Biochemist: This site mixes glutamates, arginines and hydrophobic side chains, so a binder must satisfy both charges while covering the greasy parts. The target is a putative SegE-like GIY-YIG endonuclease domain protein from Acetobacteraceae: MYEVGHWQSPYTEDQINSSAGFTYLITHRESGVMYVGKKFTQSIRRKPVKGKVRKRKEVSRSNWLTYTSSSKYVNEGISKFGKNAFEFEILNIYSSRAETNYGELEEQVRRDVLRARDSEGNFQYCNLNIMCRFYRDKAKP

The starting nanobody, numbered sequentially rather than by an antibody scheme, is: QVQLVESGGGLVQVGGSLRLSCVVSGSVSNIEKMGWYRQAPGKRREMVADIYINGGTKYAGSVKGRFTISRDNAKKTSYLQMNNVKPEDTGVYYCRLRSLGNYWGQGTQVTVSS

The predicted pose of the binder on its target:
């Protein structure tokens, strides 16, 4: 295991930078509530080229090293309790954006992030949707 | 269903040693890591040590070099070897299991006396 910024990782920084993206797991230490997400390791921009119809592709490193999450729950928790109240773990790295997207779906479904509960009936995960298509049902009669 | 049972806590003299055990019972699959946390009176529960399925370990700075986490996969057991204990190590020690979910033990008291 390597410490890469705030990330706990089975991969070196060089391996992560050579990937297209990774899946991650964030845990609030005190409550144990988790979040599964993904992050692309590269930013891709397309810029006009003088005298040409096709734009050129520019690739640069994304902000993954300092990135925390897109989860509102996680970001509000960091603001309130500090980053050290959370675990940030890299699960897997991937060779393409498509594989990264599939990997996120696979991890979210395998962990049942929309429905999994602990023995007290509390959600194990704070994920609210999968693929912005399948949403958590919050009603509990 | 999944239960974590800590044992080995108790009274230990400053500079002494203690070994904590955590046995996982019930049906559990996809174990990703096991760990130990502790809580002193009036303080938040803090991480002490983690051991990942691949054998990787992580320690809190305050225990690094003194405590050792290990596991026996066949027995579904984790161990915390506490050496050269200090008064600040006093607290309730909780076992943690992370599989597809998070699970906690009930805790075992460790008291370091002079």
């Amino acid at each position: 295991m390597y410490e890469v910024g705030h990330w706990q990782s089975p991969y070196t920084e060089d391996q992560i930078n050579s990937s297209a993206g990774f899946t991650y797991l964030i845990t609030h230490r005190e409550s144990g509530v988790m979040y599964v997400g993904k992050k692309f390791t590269q930013s891709i921009r397309r810029k006009p080229v003088k005298g040409k119809v096709r734009k050129r592709k520019e690739v640069s490193r994304s902000n993954w090293l300092t990135y925390t999450s897109s989860s509102k729950y996680v970001n509000e928790g960091i603001s309130k309790f500090g980053k050290n109240a959370f675990e940030f773990e890299i699960l897997n790295i991937y060779s393409s954006r498509a594989e990264t997207n599939y990997g996120e779906l696979e991890e979210q479904v395998r962990r049942d992030v929309l429905r999994a509960r602990d023995s007290e009936g509390n959600f194990q995960y704070c994920n609210l949707n999968i693929m912005c298509r399948f949403y958590r049902d919050k009603a509990k009669p | 269903q999944v239960q974590l049972v800590e044992s080995g806590g108790g009274l230990v003299q400053v500079g002494g040693s203690l070994r904590l055990s955590c046995v996982v019972s019930g049906s559990v699959s996809n174990i990703e890591k096991m760990g130990w946390y502790r809580q002193a009176p009036g303080k938040r529960r803090e991480m002490v040590a983690d051991i990942y399925i691949n054998g990787g370990t992580k320690y809190a700075g305050s225990v690094k070099g003194r405590f050792t986490i290990s596991r026996d996969n066949a027995k579904k057991t984790s161990y915390l070897q506490m050496n050269n204990v200090k008064p600040e190590d006093t607290g309730v020690y909780y076992c943690r299991l992370r599989s597809l979910g998070n699970y906690w033990g009930q805790g075992t008291q460790v008291t370091v006396s002079s």

Structural biologist: All structures and binding effects here are a model's predictions, not measurements.

Biochemist: Binder R96, in CDR3, forms a salt bridge with target E87. How would R96H change the interaction?

Structural biologist: It would weaken it, by prediction. H96 makes no lasting contact, probably being too short and mostly uncharged. We keep the starting design.

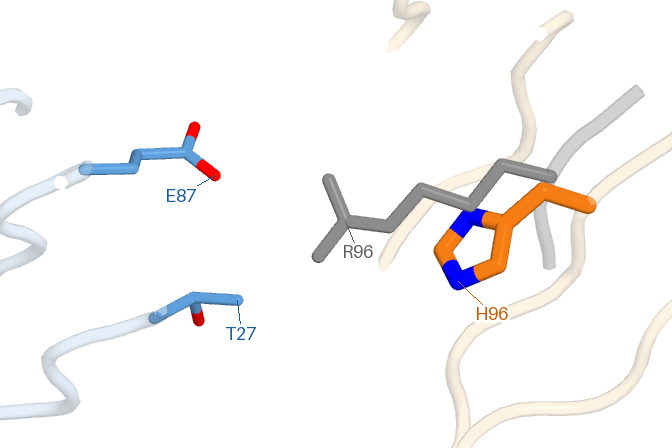
R96H near target T27 and E87, with the old side chain gray, the new orange and target residues blue. The close-ups each come from a single predicted structure, whose polar contacts are dashed; the text counts only contacts that most of the models share.

Biochemist: In CDR3, L100 rests against target R110 and R111, its backbone hydrogen-bonded to Y125, while Y103 grazes target Q124. True or false: L100V/Y103S binds less well than the running best.

Structural biologist: True, as modelled. V100 loses R110 and S103 has no stable partner. Smaller side chains may cover too little, though either replacement could be responsible.

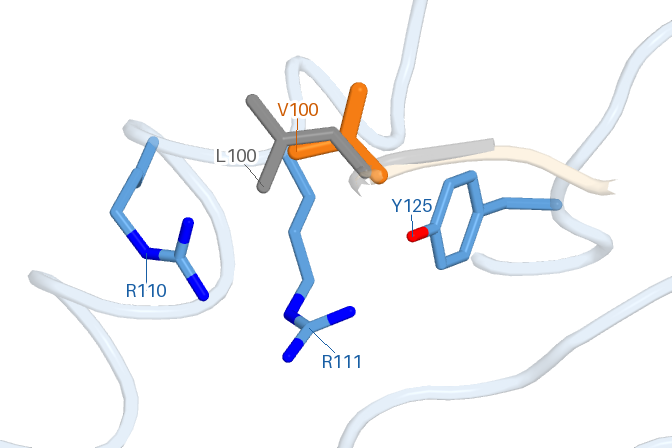
L100V beside target R110, R111 and Y125.

Biochemist: N102, in CDR3, touches target M34 and hydrogen-bonds to G32 and Q124. I'm curious whether N102Q holds the target more firmly.

Structural biologist: No, just as firmly in the prediction. The longer amide keeps those contacts, although binder K58 loses its salt bridge to target E3. N102 stays.

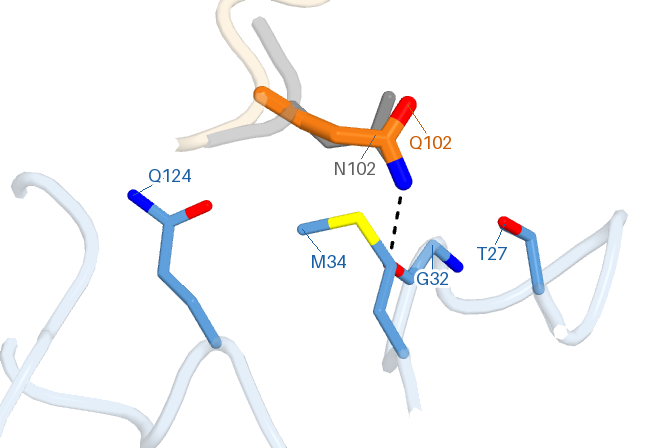
N102Q with target G32, M34 and Q124.

Biochemist: R98, in CDR3, lies across target L25 and M34 and pairs with E89, though close to R111. Does R98Q strengthen binding?

Structural biologist: No, predicted binding gets much weaker, with no reliable placement of the nanobody. Arginine presumably suits this spot by combining a long nonpolar stem with a positive tip.

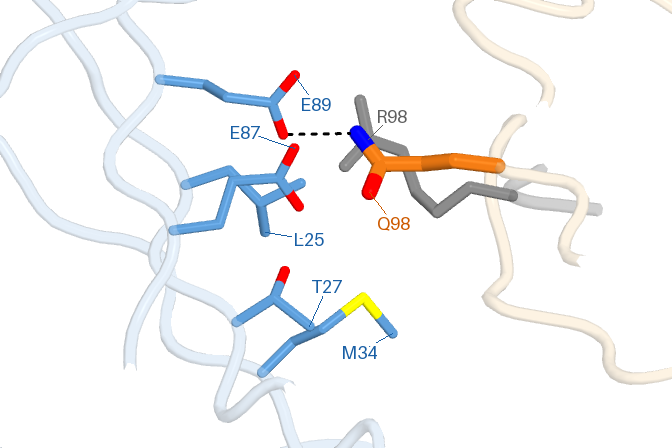
R98Q among target L25, M34, E87 and E89.

Biochemist: Back to L100, by the target's arginines, and N102, by its G32 and M34. What happens with L100Y/N102I?

Structural biologist: Predicted binding improves, making this the running best. Y100 retains leucine's partners, and I102 nestles against G32 and M34, although binder E32 loses its bridge to R110. A ring may suit arginines, and isoleucine a methionine, but this mutant cannot apportion credit.

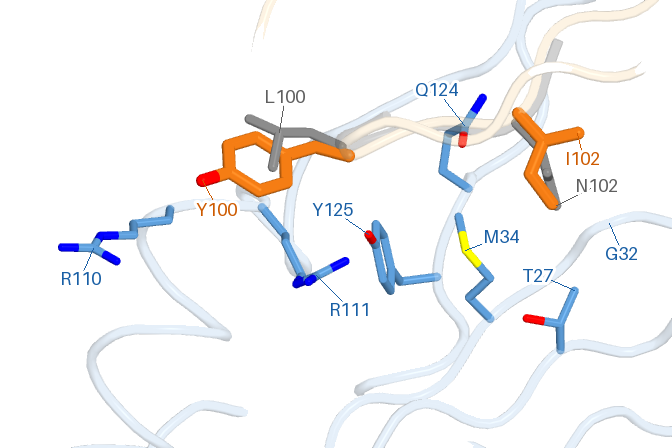
L100Y/N102I with target G32, M34, R110, R111 and Y125.

Biochemist: D50, in CDR2, sits near the like-charged target E87. How would D50Y change the interaction?

Structural biologist: The model says it would weaken it. Y50 hydrogen-bonds to E87, but binder Y37 and R96 both lose that glutamate. The ring seems to displace better partners.

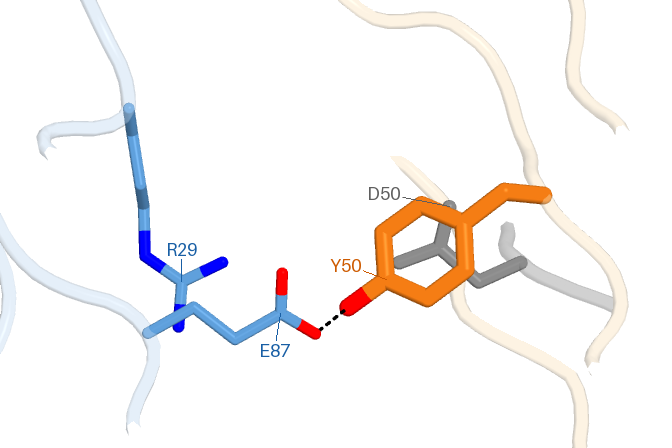
D50Y near target R29 and E87.

Biochemist: G101, in CDR3, only brushes target M34 and Q124. True or false: with G101L, the binder no longer binds as well.

Structural biologist: False; it is predicted to bind better, and we carry it forward. L101 leans on Q124, likely filling space glycine left empty, and framework R44 gains a salt bridge to target E30.

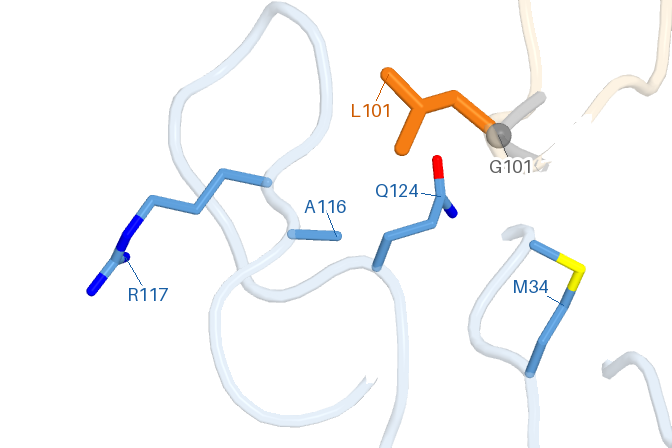
G101L near target M34, R117 and Q124.

Biochemist: G56, in CDR2, hardly reaches target M1. Would G56D leave the target bound more firmly?

Structural biologist: No, far less firmly, by prediction. D56 touches M1 and hydrogen-bonds to its backbone, so the contacts don't explain the loss. The loop may need glycine's flexibility.

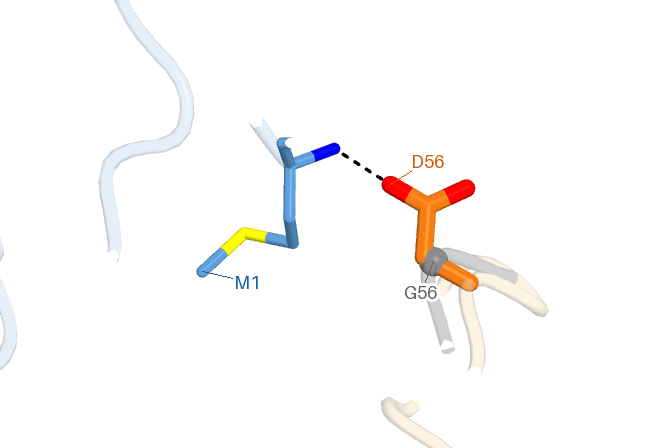
G56D beside target M1.

Biochemist: Binder E32, in CDR1, pairs with target R111. Does E32R strengthen binding?

Structural biologist: No, computed binding falls sharply, and no dependable pose emerges. Reversing the charge probably turns attraction into repulsion.

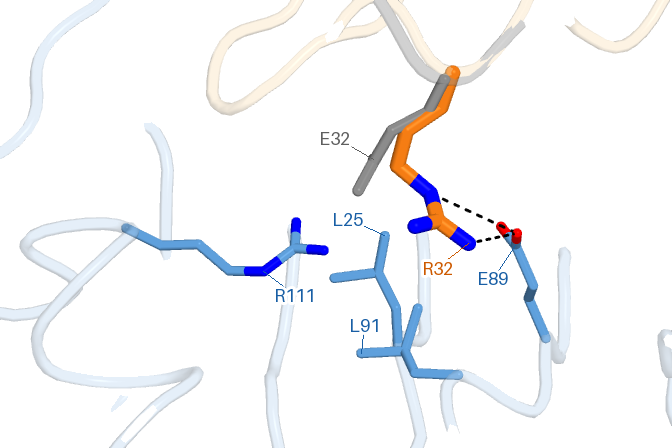
E32R near target L25, E89 and R111.

Biochemist: R98 now bridges target E87 and E89, and L101 contacts Q124. What happens with R98Q/L101G?

Structural biologist: Predicted binding gets weaker. Q98 hydrogen-bonds to E89 but loses the salt bridges and the contact with L25 and M34, while G101 scarcely meets Q124. Both replacements plausibly cost something.

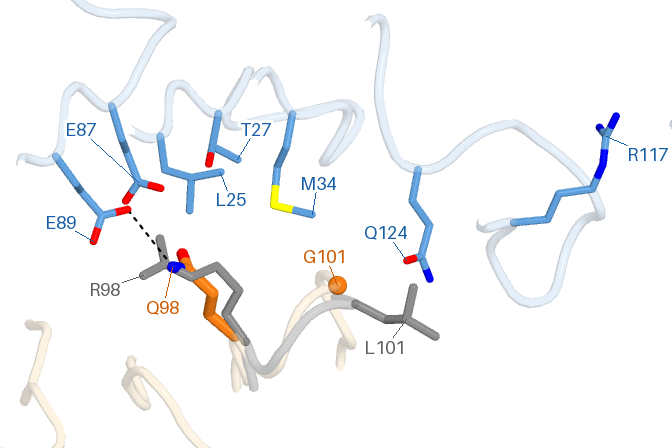
R98Q/L101G with target L25, M34, E87, E89 and Q124.

Biochemist: R98 and I102 both touch target M34. How would R98I/I102Y change the interaction?

Structural biologist: It is expected to weaken it greatly, leaving the binding mode uncertain. Isoleucine cannot pair with the glutamates, and tyrosine might crowd its neighbors, but their effects aren't separable.

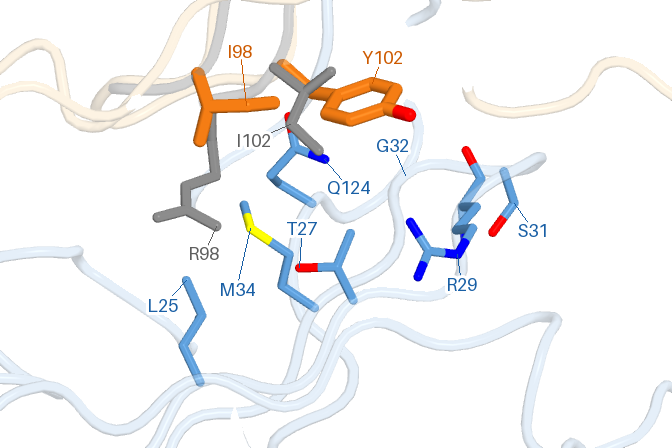
R98I/I102Y laid onto the earlier design's pose, near target L25, G32 and M34.

Biochemist: Binder E32 faces target R111, and G56 skims M1. True or false: E32R/G56D binds less well than the running best.

Structural biologist: True, far less well in the model, which finds no convincing complex. Each replacement was damaging alone, and swapping charges in opposite directions brings no rescue.

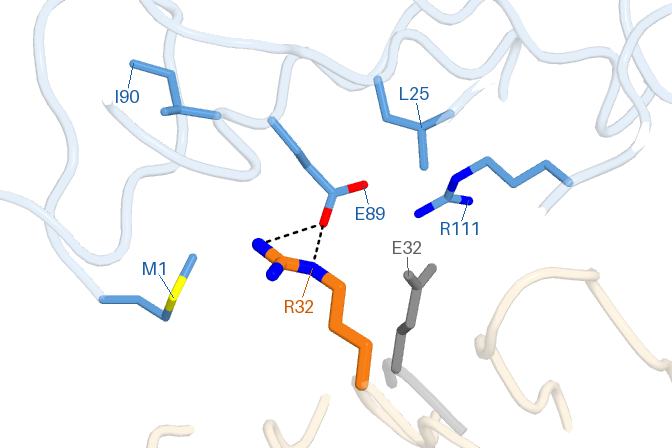
E32R near target E89 and R111.

Biochemist: K58, in CDR2, now sits near the like-charged target R29, and S99, in CDR3, just grazes R111. I wonder whether K58I/S99G grips more firmly.

Structural biologist: No, about as firmly, as computed. I58 settles against target Q8, and G99 remains marginal. Neither position seems to contribute much, and we keep the running best.

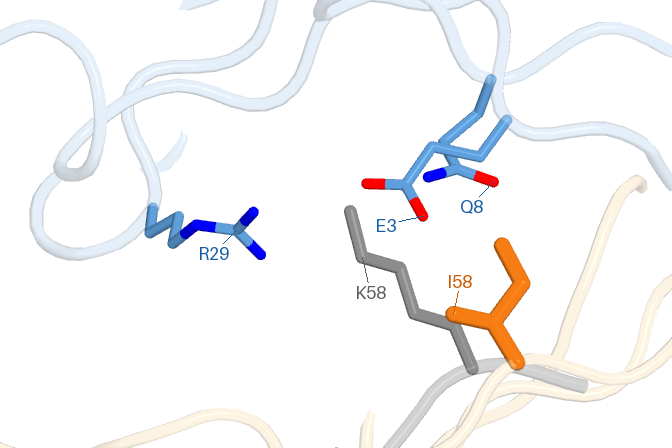
K58I with target E3, Q8 and R29.

Biochemist: With D50 near target E87 and S99 at the edge of R111, does D50H/S99W strengthen binding?

Structural biologist: No, predicted binding gets much weaker, without a trustworthy pose. Either ring might disturb its surroundings; contacts cannot tell us which.

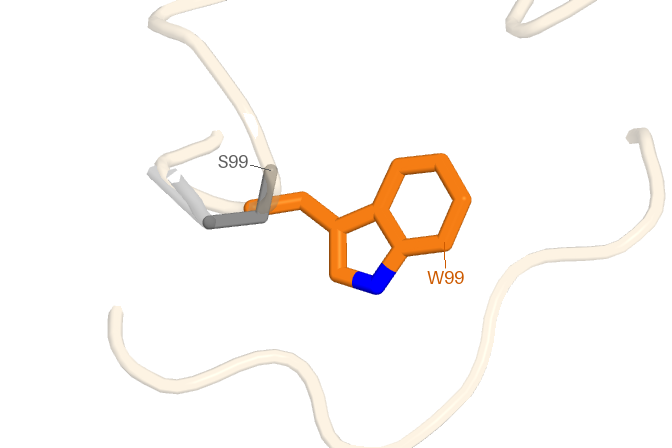
S99W laid onto the earlier design's pose, with no target residue close enough to draw.

Biochemist: Y100 lies against target R110 and R111. What happens if we go with Y100L?

Structural biologist: Modelled binding gets weaker, although leucine keeps the same partners and binder E32 regains R110. This isolates a benefit of tyrosine, perhaps from its ring's attraction to the positive arginines.

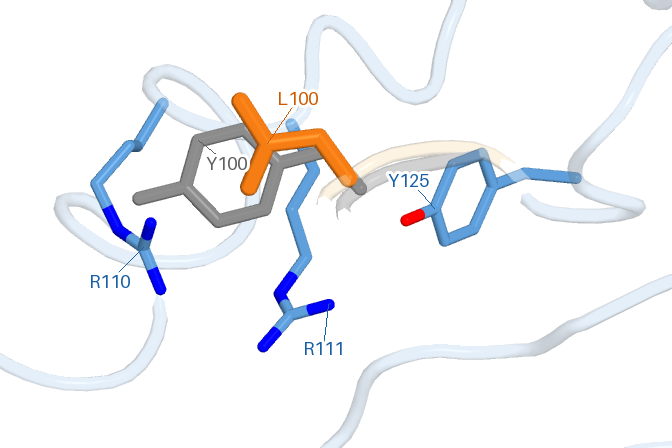
Y100L beside target R110, R111 and Y125.

Biochemist: G56 borders target M1, and R98 reaches E87 and E89. How would G56D/R98Q change the interaction?

Structural biologist: It would weaken it severely, by prediction, and the docking becomes unreliable. That fits the earlier losses with each replacement.

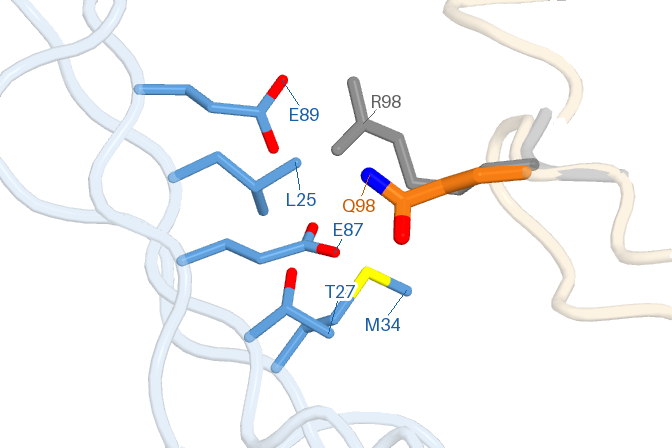
R98Q laid onto the earlier design's pose, among target L25, M34, E87 and E89.

Biochemist: D50 and R96 both neighbor target E87, one repelling and one attracting. True or false: D50S/R96L binds less well.

Structural biologist: True, in the prediction. Neither new residue holds a steady contact. Any relief from repulsion apparently fails to repay the lost salt bridge.

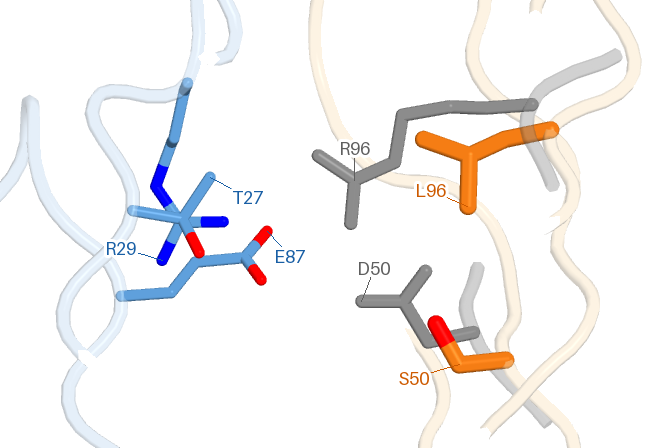
D50S/R96L near target T27, R29 and E87.

Biochemist: Y52, in CDR2, touches target M1 and Q8 and hydrogen-bonds to E89, while I102 meets G32, M34 and Q124. Does Y52F/I102L hold the target more firmly?

Structural biologist: No, predicted binding is roughly unchanged. F52 loses E89 and L102 loses M34, suggesting those particular contacts are dispensable. The running best stands.

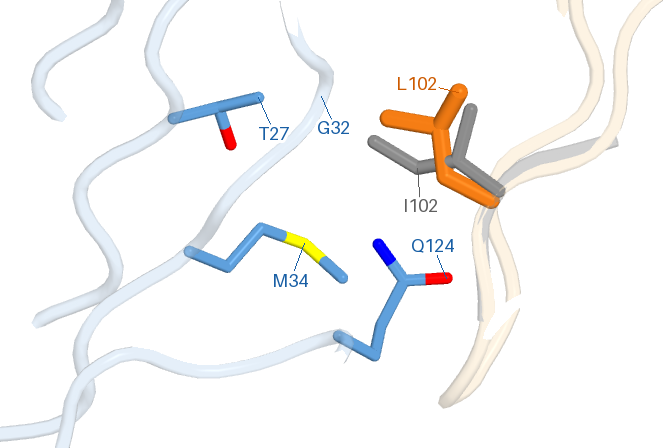
I102L with target G32, M34 and Q124.

Biochemist: Which design is best overall?

Structural biologist: L100Y/G101L/N102I, with a confidently modelled interface and far better predicted binding than the start: QVQLVESGGGLVQVGGSLRLSCVVSGSVSNIEKMGWYRQAPGKRREMVADIYINGGTKYAGSVKGRFTISRDNAKKTSYLQMNNVKPEDTGVYYCRLRSYLIYWGQGTQVTVSS

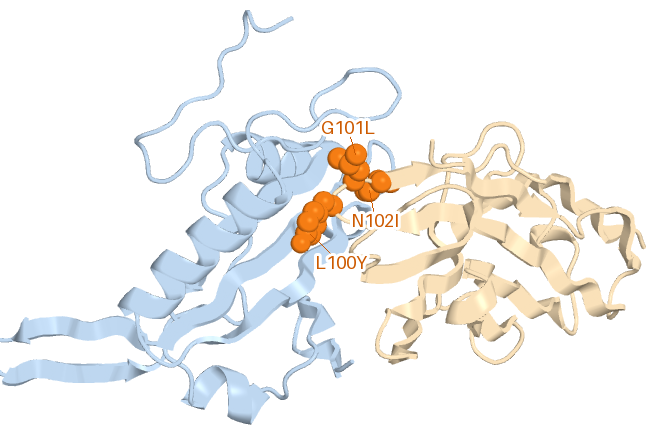
The final complex, target pale blue and binder pale orange, with side chains that differ from the start as orange spheres.

Biochemist: So what does this target want?

Structural biologist: The predictions favor complementary charges alongside a bulky CDR3 tip. Binder R96 and R98 serve target E87 and E89, as does K33, which was never varied, and R98 also covers L25 and M34. Binder E32 answers target R111. Tyrosine is preferred at 100 against the arginines, and leucine at 101 against Q124, while 102 accepts amide or aliphatic side chains. They disfavor removing either CDR3 arginine, a positive charge at 32, aspartate at 56 and probably rings at 50, even where a replacement adds a hydrogen bond.